# Mutating a minibinder against a Trueperella pyogenes sugar-binding domain protein

The target, a sugar-binding domain-containing protein from Trueperella pyogenes: MSTKPSAVPIRRKEDPANDHLFREGAMLLAQTLVEGSAVAIGASRIVAQIPAFIGSGFPKDISFVPASGGYAGVDRILNPDHVAQLFADCTHSQSYALAIPLVGLDANVASVLARSKAVDEVLDRAKKAQVFLSGVGSEFSGGAWKWAVLAPEVSETELTELARGGAVSDVSGRFFDGEGRAVVGGFDQRVVGLSLADIRRIPTRIVVTEGRDRSMPLVAALSAGIFNAIVVDRENAATLLAAS

The starting 72-residue minibinder: DDDDDDDPRSIRVKTGNIQVLIKLYENGLEIVVVFFTDDDDDDDDKYYSDSDDDDLDDLAEKFAPFFRRLLR

The two are predicted to dock like this:
């Protein structure tokens, strides 16, 4: 059973089905992997759609590893543990699980969770993956943030701190500014998962996304080297070109 | 109707270690795929499947250097 996220869903002007986007994501992923590779999975609804489009000939002996905890209280599709399992099931490969929330009650809770042996071992495997696969968060802007999937987890004080830090978007709860620098602070200390620096160390970092609300996040994330491969609809690609 | 070669028209531009692929699906949905290729095997390989679409060729040529600069 799945439930809709409490945040505003991603919208497209034309939404006949994003099957081609997901298929192209699956094809690029397959192209980048060799037998024995590990894939770190970010917290992303779009990435969760990709397993259904994996074709024959996908590389064997892959490990799918959650890169972060999952969003609490929302559809399991937003849980990297579940998404990693979907990939593993579709490819007859293996997956790992963290079984933790993305956002701890406070920095101390997040620290304790991150240091447990089982969690640490899975996160270490994610840090050493060959591929990171994720979407990117919706545009961050003061009052509009209330519709984001993360909004229920972010206090008013933390929202103000993120805004003052220049946050434009996030990847799995890791906020960054327009120059792609991490916006560290109270909220970031509550997040359990790979840091942006950890993600940058992964050789291939694929973002898959669509929708108009993703252009500025994409510019920032790509400029910062958070991602070095994209699968995107033409409208977002054209907006990237125009922003240069 | 198979999704192999005949369903999406595609244009591929390779410049240095970057590949830009533009695929045109059904009546107008377009997907852009950009990724780095292996520097060790960096062949200059121009390839596209539909020359009737000069506007897509021109667009792909603009995307390649832009993404090369952006994805540094």
């Amino acid at each position: 059973m799945s439930t809709k996220p409490s945040a505003v869903p991603i919208r497209r002007k034309e939404d006949p089905a994003n099957d081609h986007l997901f298929r192209e994501g699956a094809m690029l992923l397959a192209q980048t992997l060799v037998e024995g590779s590990a894939v770190a999975i970010g917290a992303s609804r779009i990435v969760a759609q990709i397993p259904a489009f994996i074709g024959s000939g996908f590389p064997k002996d892959i490990s799918f590893v959650p890169a972060s905890g999952g969003y609490a209280g929302v559809d399991r599709i937003l849980n990297p543990d579940h998404v990693a399992q979907l990939f593993a099931d579709c490819t007859h490969s293996q997956s790992y699980a963290l079984a933790i929330p993305l956002v701890g009650l406070d920095a101390n809770v997040a620290s304790v969770l991150a240091r447990s042996k089982a969690v640490d071992e899975v996160l270490d495997r994610a840090k050493k993956a060959q591929v990171f696969l994720s979407g990117v968060g919706s545009e961050f802007s003061g009052g509009a943030w209330k519709w984001a999937v993360l909004a229920p987890e972010v206090s008013e004080t933390e929202l103000t701190e993120l805004a003052r830090g220049g946050a434009v978007s996030d990847v799995s709860g890791r906020f960054f500014d327009g120059e792609g620098r991490a916006v560290v602070g109270g909220f970031d200390q509550r997040v359990v998962g790979l840091s942006l620096a950890d993600i940058r160390r992964i050789p291939t970092r694929i973002v898959v996304t669509e929708g108009r609300d993703r252009s500025m996040p994409l510019v920032a994330a790509l400029s910062a080297g958070i991602f070095n491969a994209i699968v995107v609809d033409r409208e977002n690609a054209a907006t990237l070109l125009a922003a240069s | 109707d198979d999704d192999d070669d005949d369903d999406p028209r595609s244009i591929r531009v390779k410049t240095g270690n970057i590949q830009v692929l533009i695929k045109l699906y059904e009546n107008g949905l377009e997907i852009v795929v950009v990724f780095f290729t292996d520097d060790d095997d960096d062949d200059d390989d121009k390839y596209y499947s539909d020359s009737d679409d000069d506007d897509l060729d021109d667009l792909a040529e603009k995307f390649a250097p832009f993404f090369r600069r952006l994805l540094r």

The site comprised a target strand, Ala229 to Asp233, and nearby helical stretches at Pro16 to Gln31, Val219 to Ser223 and Arg234 to Ala243. All structures and outcomes here were computed from modelled interfaces, not measured. Each candidate added binder mutations to the baseline, the best design so far.

## 1. E30Q, F66I and L71A

Glu30 lay in the binder's third strand, Phe66 and Leu71 in its second helix. The starting design had no reliable pose, so their contacts were unknown. With these mutations, predicted binding got worse. The pose remained uncertain, leaving no structural explanation.

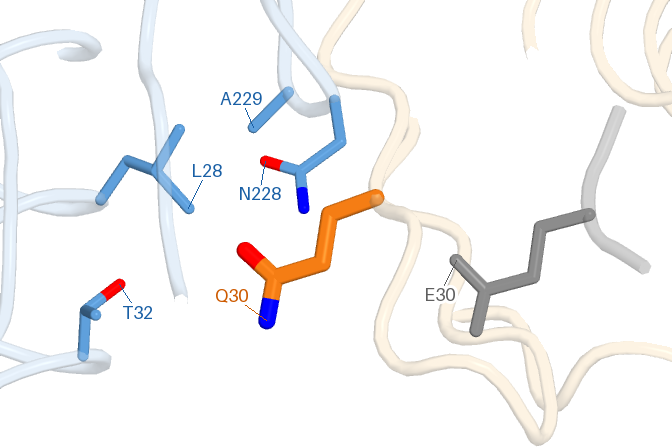
E30Q near target Leu28, Thr32, Asn228 and Ala229, with the old binder laid onto the new pose (old side chain gray, new orange, target blue). In every panel, a dashed line is a polar contact in that particular model; only those that persist from model to model count as bonds in the text.

## 2. E30L

Glu30, still without a defined partner, became leucine. All told, this variant was predicted to bind more strongly, and it became the baseline. Leu30 formed a backbone hydrogen bond with target Arg234 and packed against it. Leucine may suit both the strand and the hydrocarbon stem of arginine.

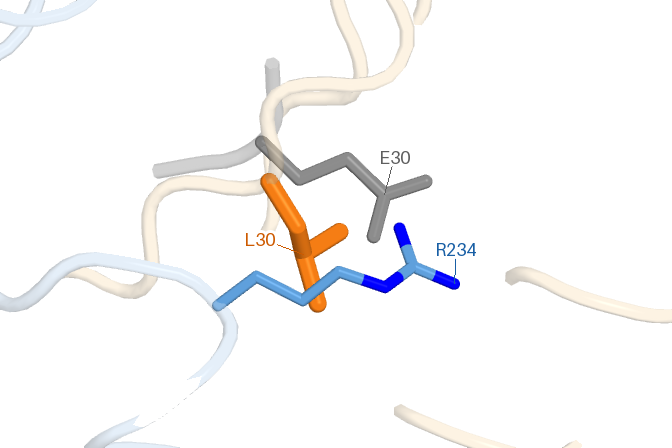
E30L beside target Arg234.

## 3. I31L, F63M and F66Y

Strand residue Ile31 touched target Leu21 and Glu24. On the binder's helix, Phe63 met target Ala237 and Leu241, while Phe66 met Leu240, Leu241 and Ser244. For this candidate, modelled association was less favorable than the baseline's. No dependable pose emerged, and no single mutation could be blamed.

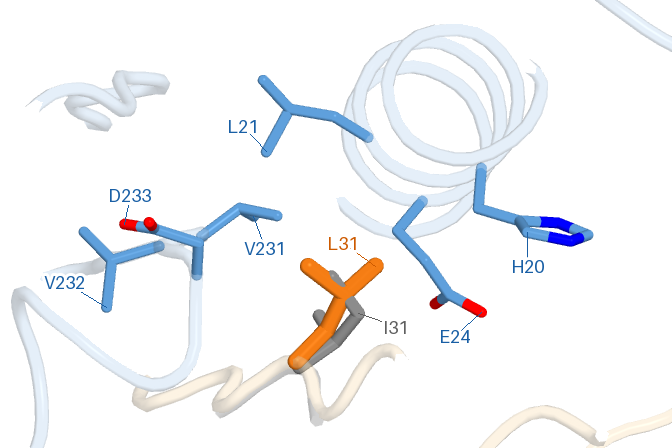
I31L among target His20, Leu21, Glu24 and Val231 to Asp233.

## 4. L30E and V33Y

Leu30 lay against target Arg234, and Val33, further along the strand, against target Leu28 and Val231. Predicted binding fell sharply, and the pose became uncertain. Restoring glutamate undid the earlier gain, and tyrosine may also have crowded valine's space.

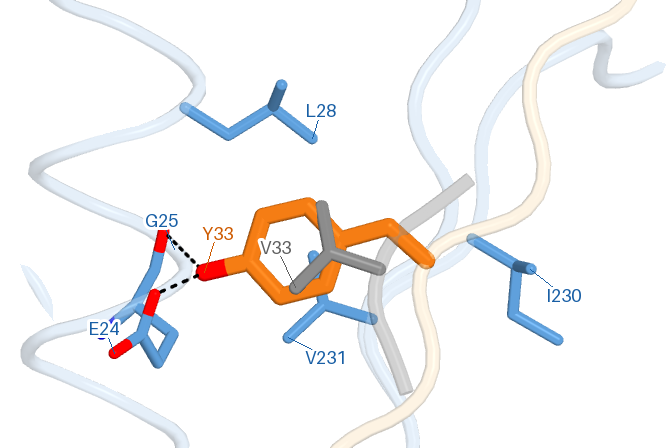
V33Y near target Glu24, Leu28 and Val231.

## 5. I31D

Aspartate replaced Ile31, which rested on target Leu21 and Glu24. Here, computed binding got much worse, with no credible pose. A negative charge probably fitted badly between a nonpolar leucine and another acid.

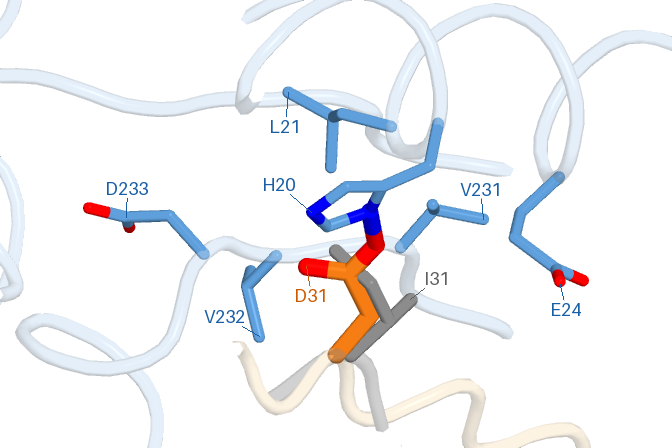
I31D near target Leu21 and Glu24.

## 6. L30N and I31Y

These mutations changed the strand's contacts with target Arg234 (Leu30) and target Leu21 and Glu24 (Ile31). The variant was predicted to bind far more weakly and could not be placed reliably. Asparagine's polarity, tyrosine's bulk or both could have been responsible.

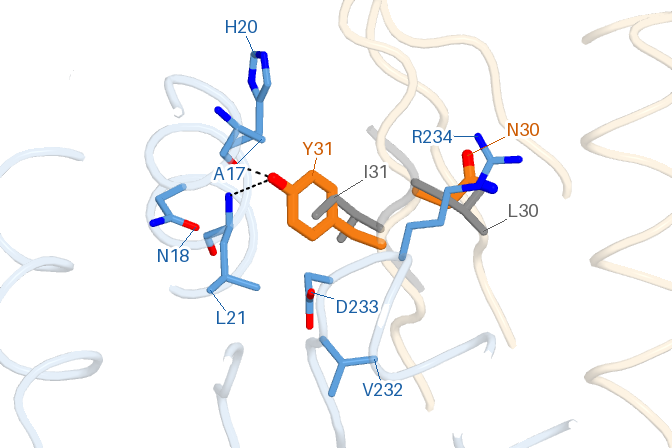
L30N and I31Y near target His20, Leu21 and Arg234.

## 7. D4E, L24Y and I31Y

Asp4, in the binder's first helix, had no lasting contact. Leu24, in its second strand, grazed target Arg234, and Ile31 sat on target Leu21 and Glu24. Modelled association was strongly disfavored, and the pose was unresolved. Tyr31 again accompanied a loss, although it was never tested alone.

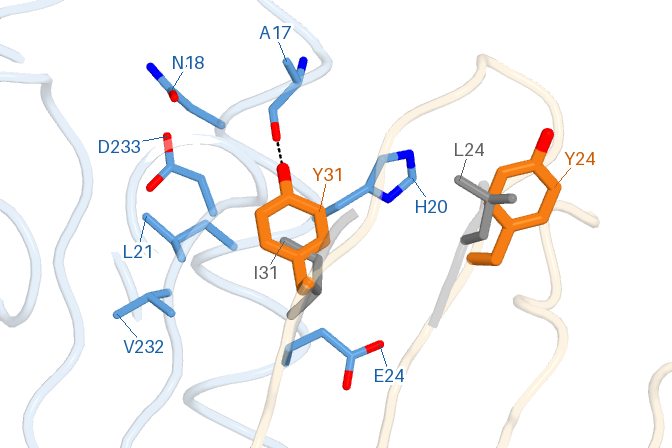
L24Y and I31Y near target His20, Leu21, Glu24 and Asp233.

## 8. F35L, F63Y and F66L

Strand residue Phe35 lay against target Leu28 and Gln31, while Phe63 and Phe66 covered the target helix around Leu241. Per the model, binding moved downward. Without a trustworthy pose, the three effects could not be separated.

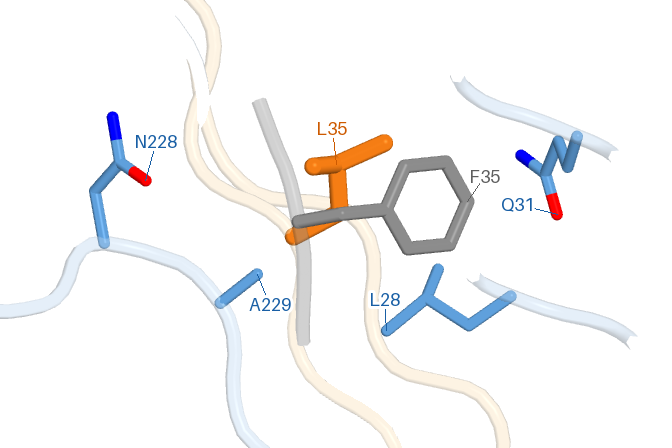
F35L near target Leu28, Gln31, Asn228 and Ala229.

## 9. V32Y and F66Y

Val32 paired its backbone with target Val232, and Phe66 touched target Leu240, Leu241 and Ser244. Predicted binding got much worse, and no clear pose survived. A large ring at position 32 may have obstructed strand pairing, though Tyr66 could have contributed.

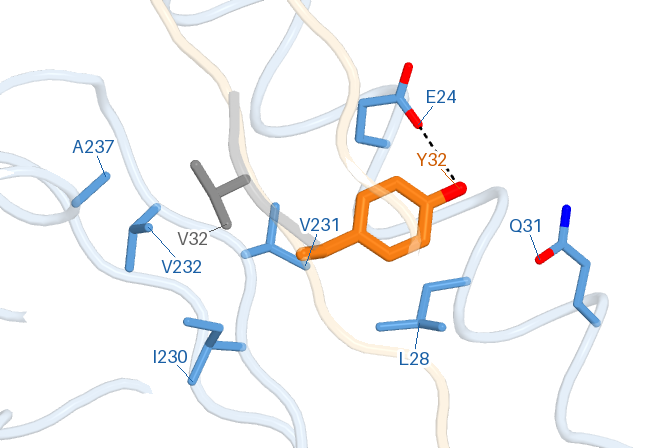
V32Y near target Ile230, Val232 and Ala237.

## 10. F67V

Helix residue Phe67 packed against target Ile230 and Leu240. The valine variant was expected to bind more weakly. Val67 made no persistent contact, probably being too short to reach. Binder Phe63 picked up target Leu240, but binder Leu70 lost target Leu222.

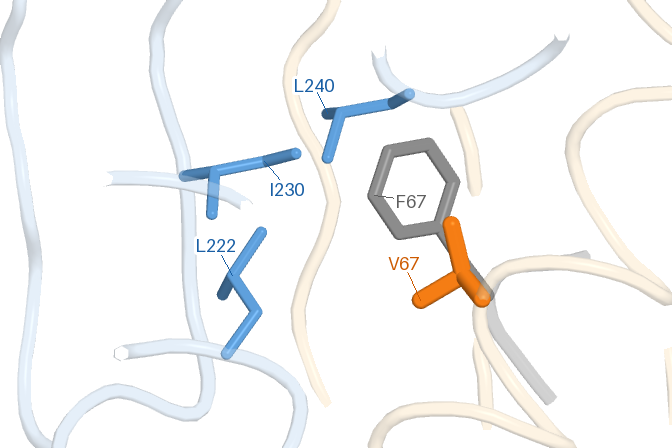
F67V near target Leu222, Ile230 and Leu240.

## 11. D5L, L30M and F66D

Asp5, in the first helix, had no stable partner. Leu30 contacted target Arg234, and Phe66 target Leu240, Leu241 and Ser244. Computed association was far less favorable, with no settled pose. Placing aspartate beside target leucines was a plausible cause, but was not isolated.

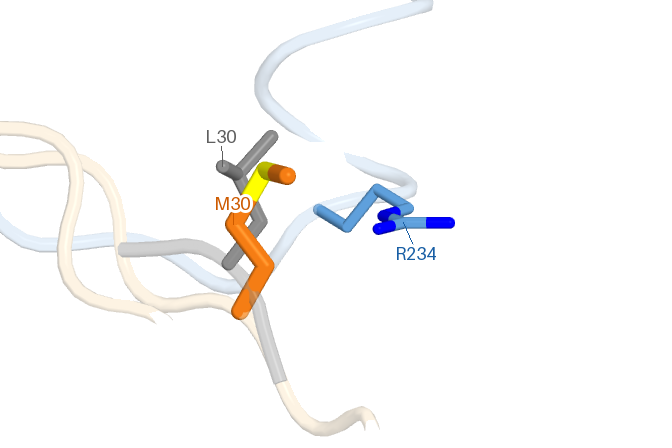
L30M beside target Arg234.

## 12. L24Q

Glutamine replaced Leu24, which only brushed target Arg234. Modelled binding dropped steeply, and the pose became unreliable. So faint a contact did not explain the loss; leucine may instead have supported the binder's own fold.

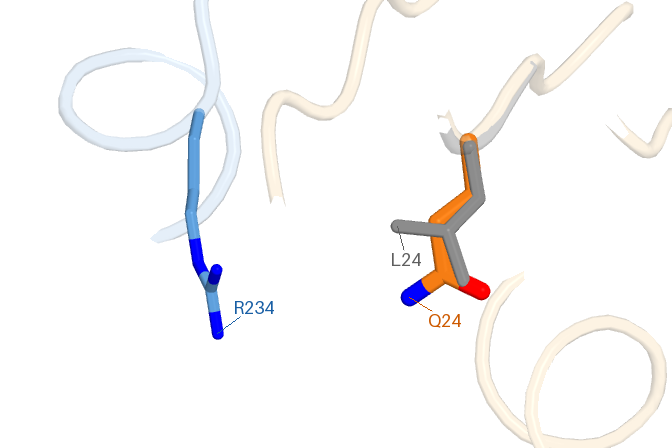
L24Q near target Arg234.

## 13. N27H and V34I

Loop residue Asn27 lightly touched target Ala17 and His20. Strand residue Val34 packed against target Ile230 and bonded to its backbone. Predicted binding got worse, and the pose was doubtful. Extra bulk at position 34 may have hindered pairing, although His27 was also a suspect.

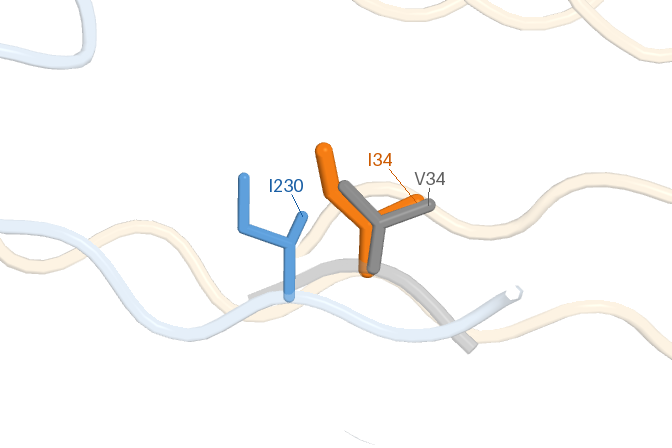
V34I beside target Ile230.

## 14. F35Y and F66A

Phe35 rested on target Leu28 and Gln31, and Phe66 on target Leu240, Leu241 and Ser244. All told, this variant was predicted to bind far more strongly, and both mutations were carried forward.

Tyr35 kept its packing and added a hydrogen bond to target Gln31, while Ala66 only skimmed target Leu241 and Ser244. Binder Phe63 gained target Ile230 and Leu240, and Phe67 exchanged target Leu240 for Leu222. Binder Tyr25 lost its hydrogen bond to target Glu24, and Leu70 its contact with target Leu222. The new hydroxyl, room for the helix to resettle, or both may have helped.

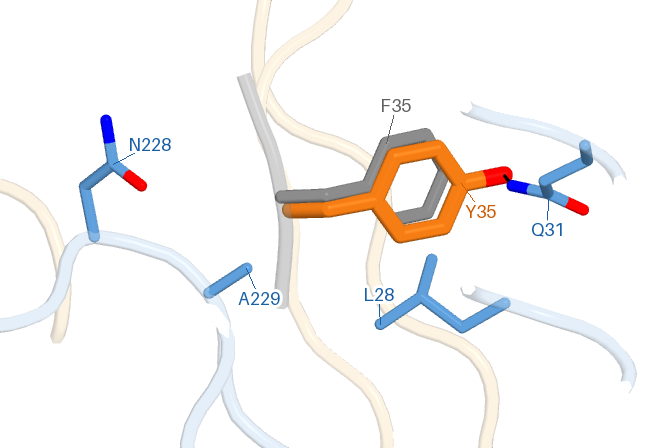
F35Y near target Leu28, Gln31, Asn228 and Ala229.

## 15. F63Q

Phe63 now packed against target Ile230, Ala237, Leu240 and Leu241. With glutamine there, modelled association was heavily disfavored, and no firm pose remained. A polar amide presumably could not replace a ring on this hydrophobic patch.

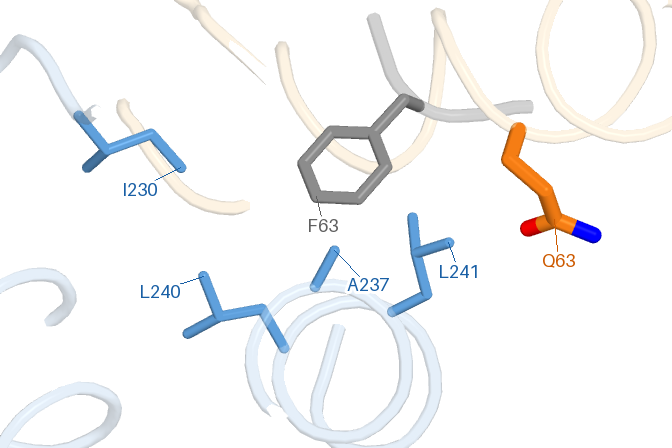
F63Q among target Ile230, Ala237, Leu240 and Leu241.

## 16. L29V, V34A and L71T

Strand residue Leu29 touched target Ala17 and His20, Val34 paired with target Ile230, and helix residue Leu71 met target Leu222 and Asn228. Per the model, binding moved upward, making this the baseline.

Val29 and Ala34 kept their predecessors' contacts, while Thr71 kept only target Leu222. Binder Tyr25 regained its hydrogen bond to target Glu24, Ile31 reached target His20, and Tyr35 reached target Ala229. Binder Phe67 lost target Leu222 and Asn228. Smaller side chains may have let the strand settle closer, but none earned individual credit.

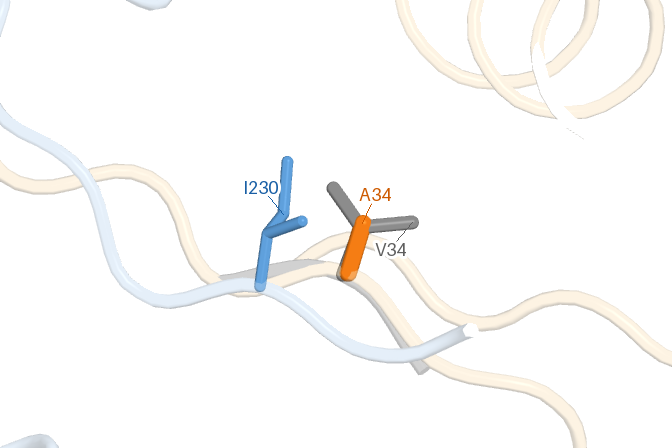
V34A beside target Ile230.

## 17. V33M and A34L

Val33 packed against target Leu28 and Val231, and Ala34 paired with target Ile230. For this candidate, predicted binding got worse.

Met33 traded target Leu28 for Glu24, and Leu34 kept its contacts with target Ile230. Binder Phe67 gained target Asn228, but Phe63 lost target Ile230 and Leu240, and Ala66 lost target Leu241. The added bulk may have displaced the binder's helix.

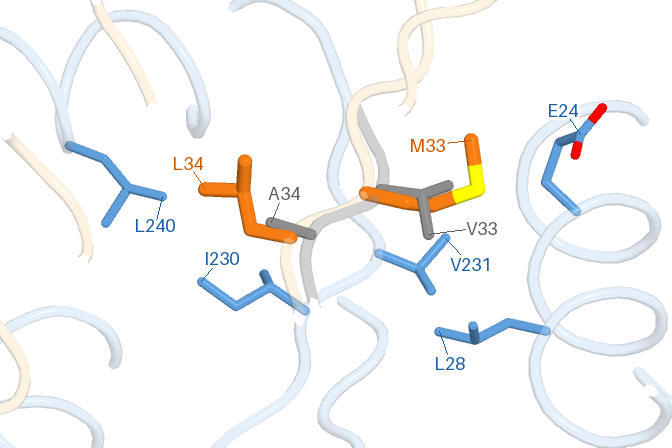
V33M and A34L near target Glu24, Leu28, Ile230, Val231 and Leu240.

## What the target wanted from a binder

Candidate 16 was the overall best, carrying L29V, E30L, V34A, F35Y, F66A and L71T. It had a confidently modelled interface and far better predicted binding than the start.

Its sequence: DDDDDDDPRSIRVKTGNIQVLIKLYENGVLIVVAYFTDDDDDDDDKYYSDSDDDDLDDLAEKFAPAFRRLTR

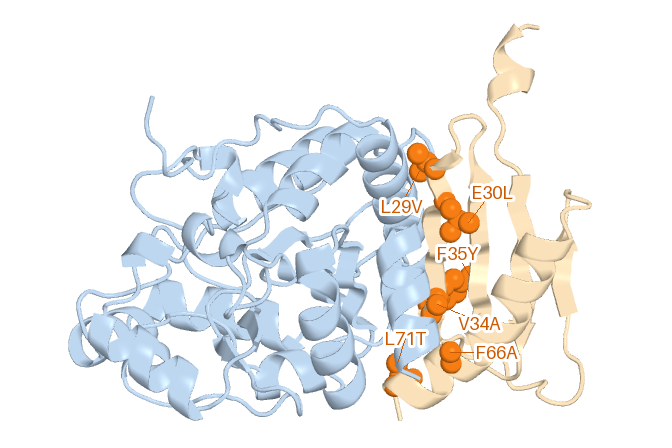
The final complex, with the target pale blue, the binder pale orange and side chains that differ from the start as orange spheres.

The predictions favored a binder strand whose Leu30, Val32 and Ala34 paired through their backbones with target Arg234, Val232 and Ile230. Leucine was preferred at position 30, even over a glutamate that might have been expected to suit arginine. The intervening Ile31 and Val33 supplied compact, branched, nonpolar side chains for target Leu21 and Leu28, while Tyr35 offered a ring and a hydrogen bond to target Gln31. Nearby, binder Lys23 formed a salt bridge with target Glu24, though this was never tested.

On the binder's helix, the predictions favored phenylalanine at positions 63 and 67, against the hydrophobic surface around target Ile230. Small residues at 29, 34, 66 and 71 succeeded only in combinations.

The clearest things to avoid were an acid at position 31, glutamine at 24 or 63, and shortening Phe67 to valine. Larger side chains at 31 to 34 also accompanied predicted losses, although always alongside other mutations.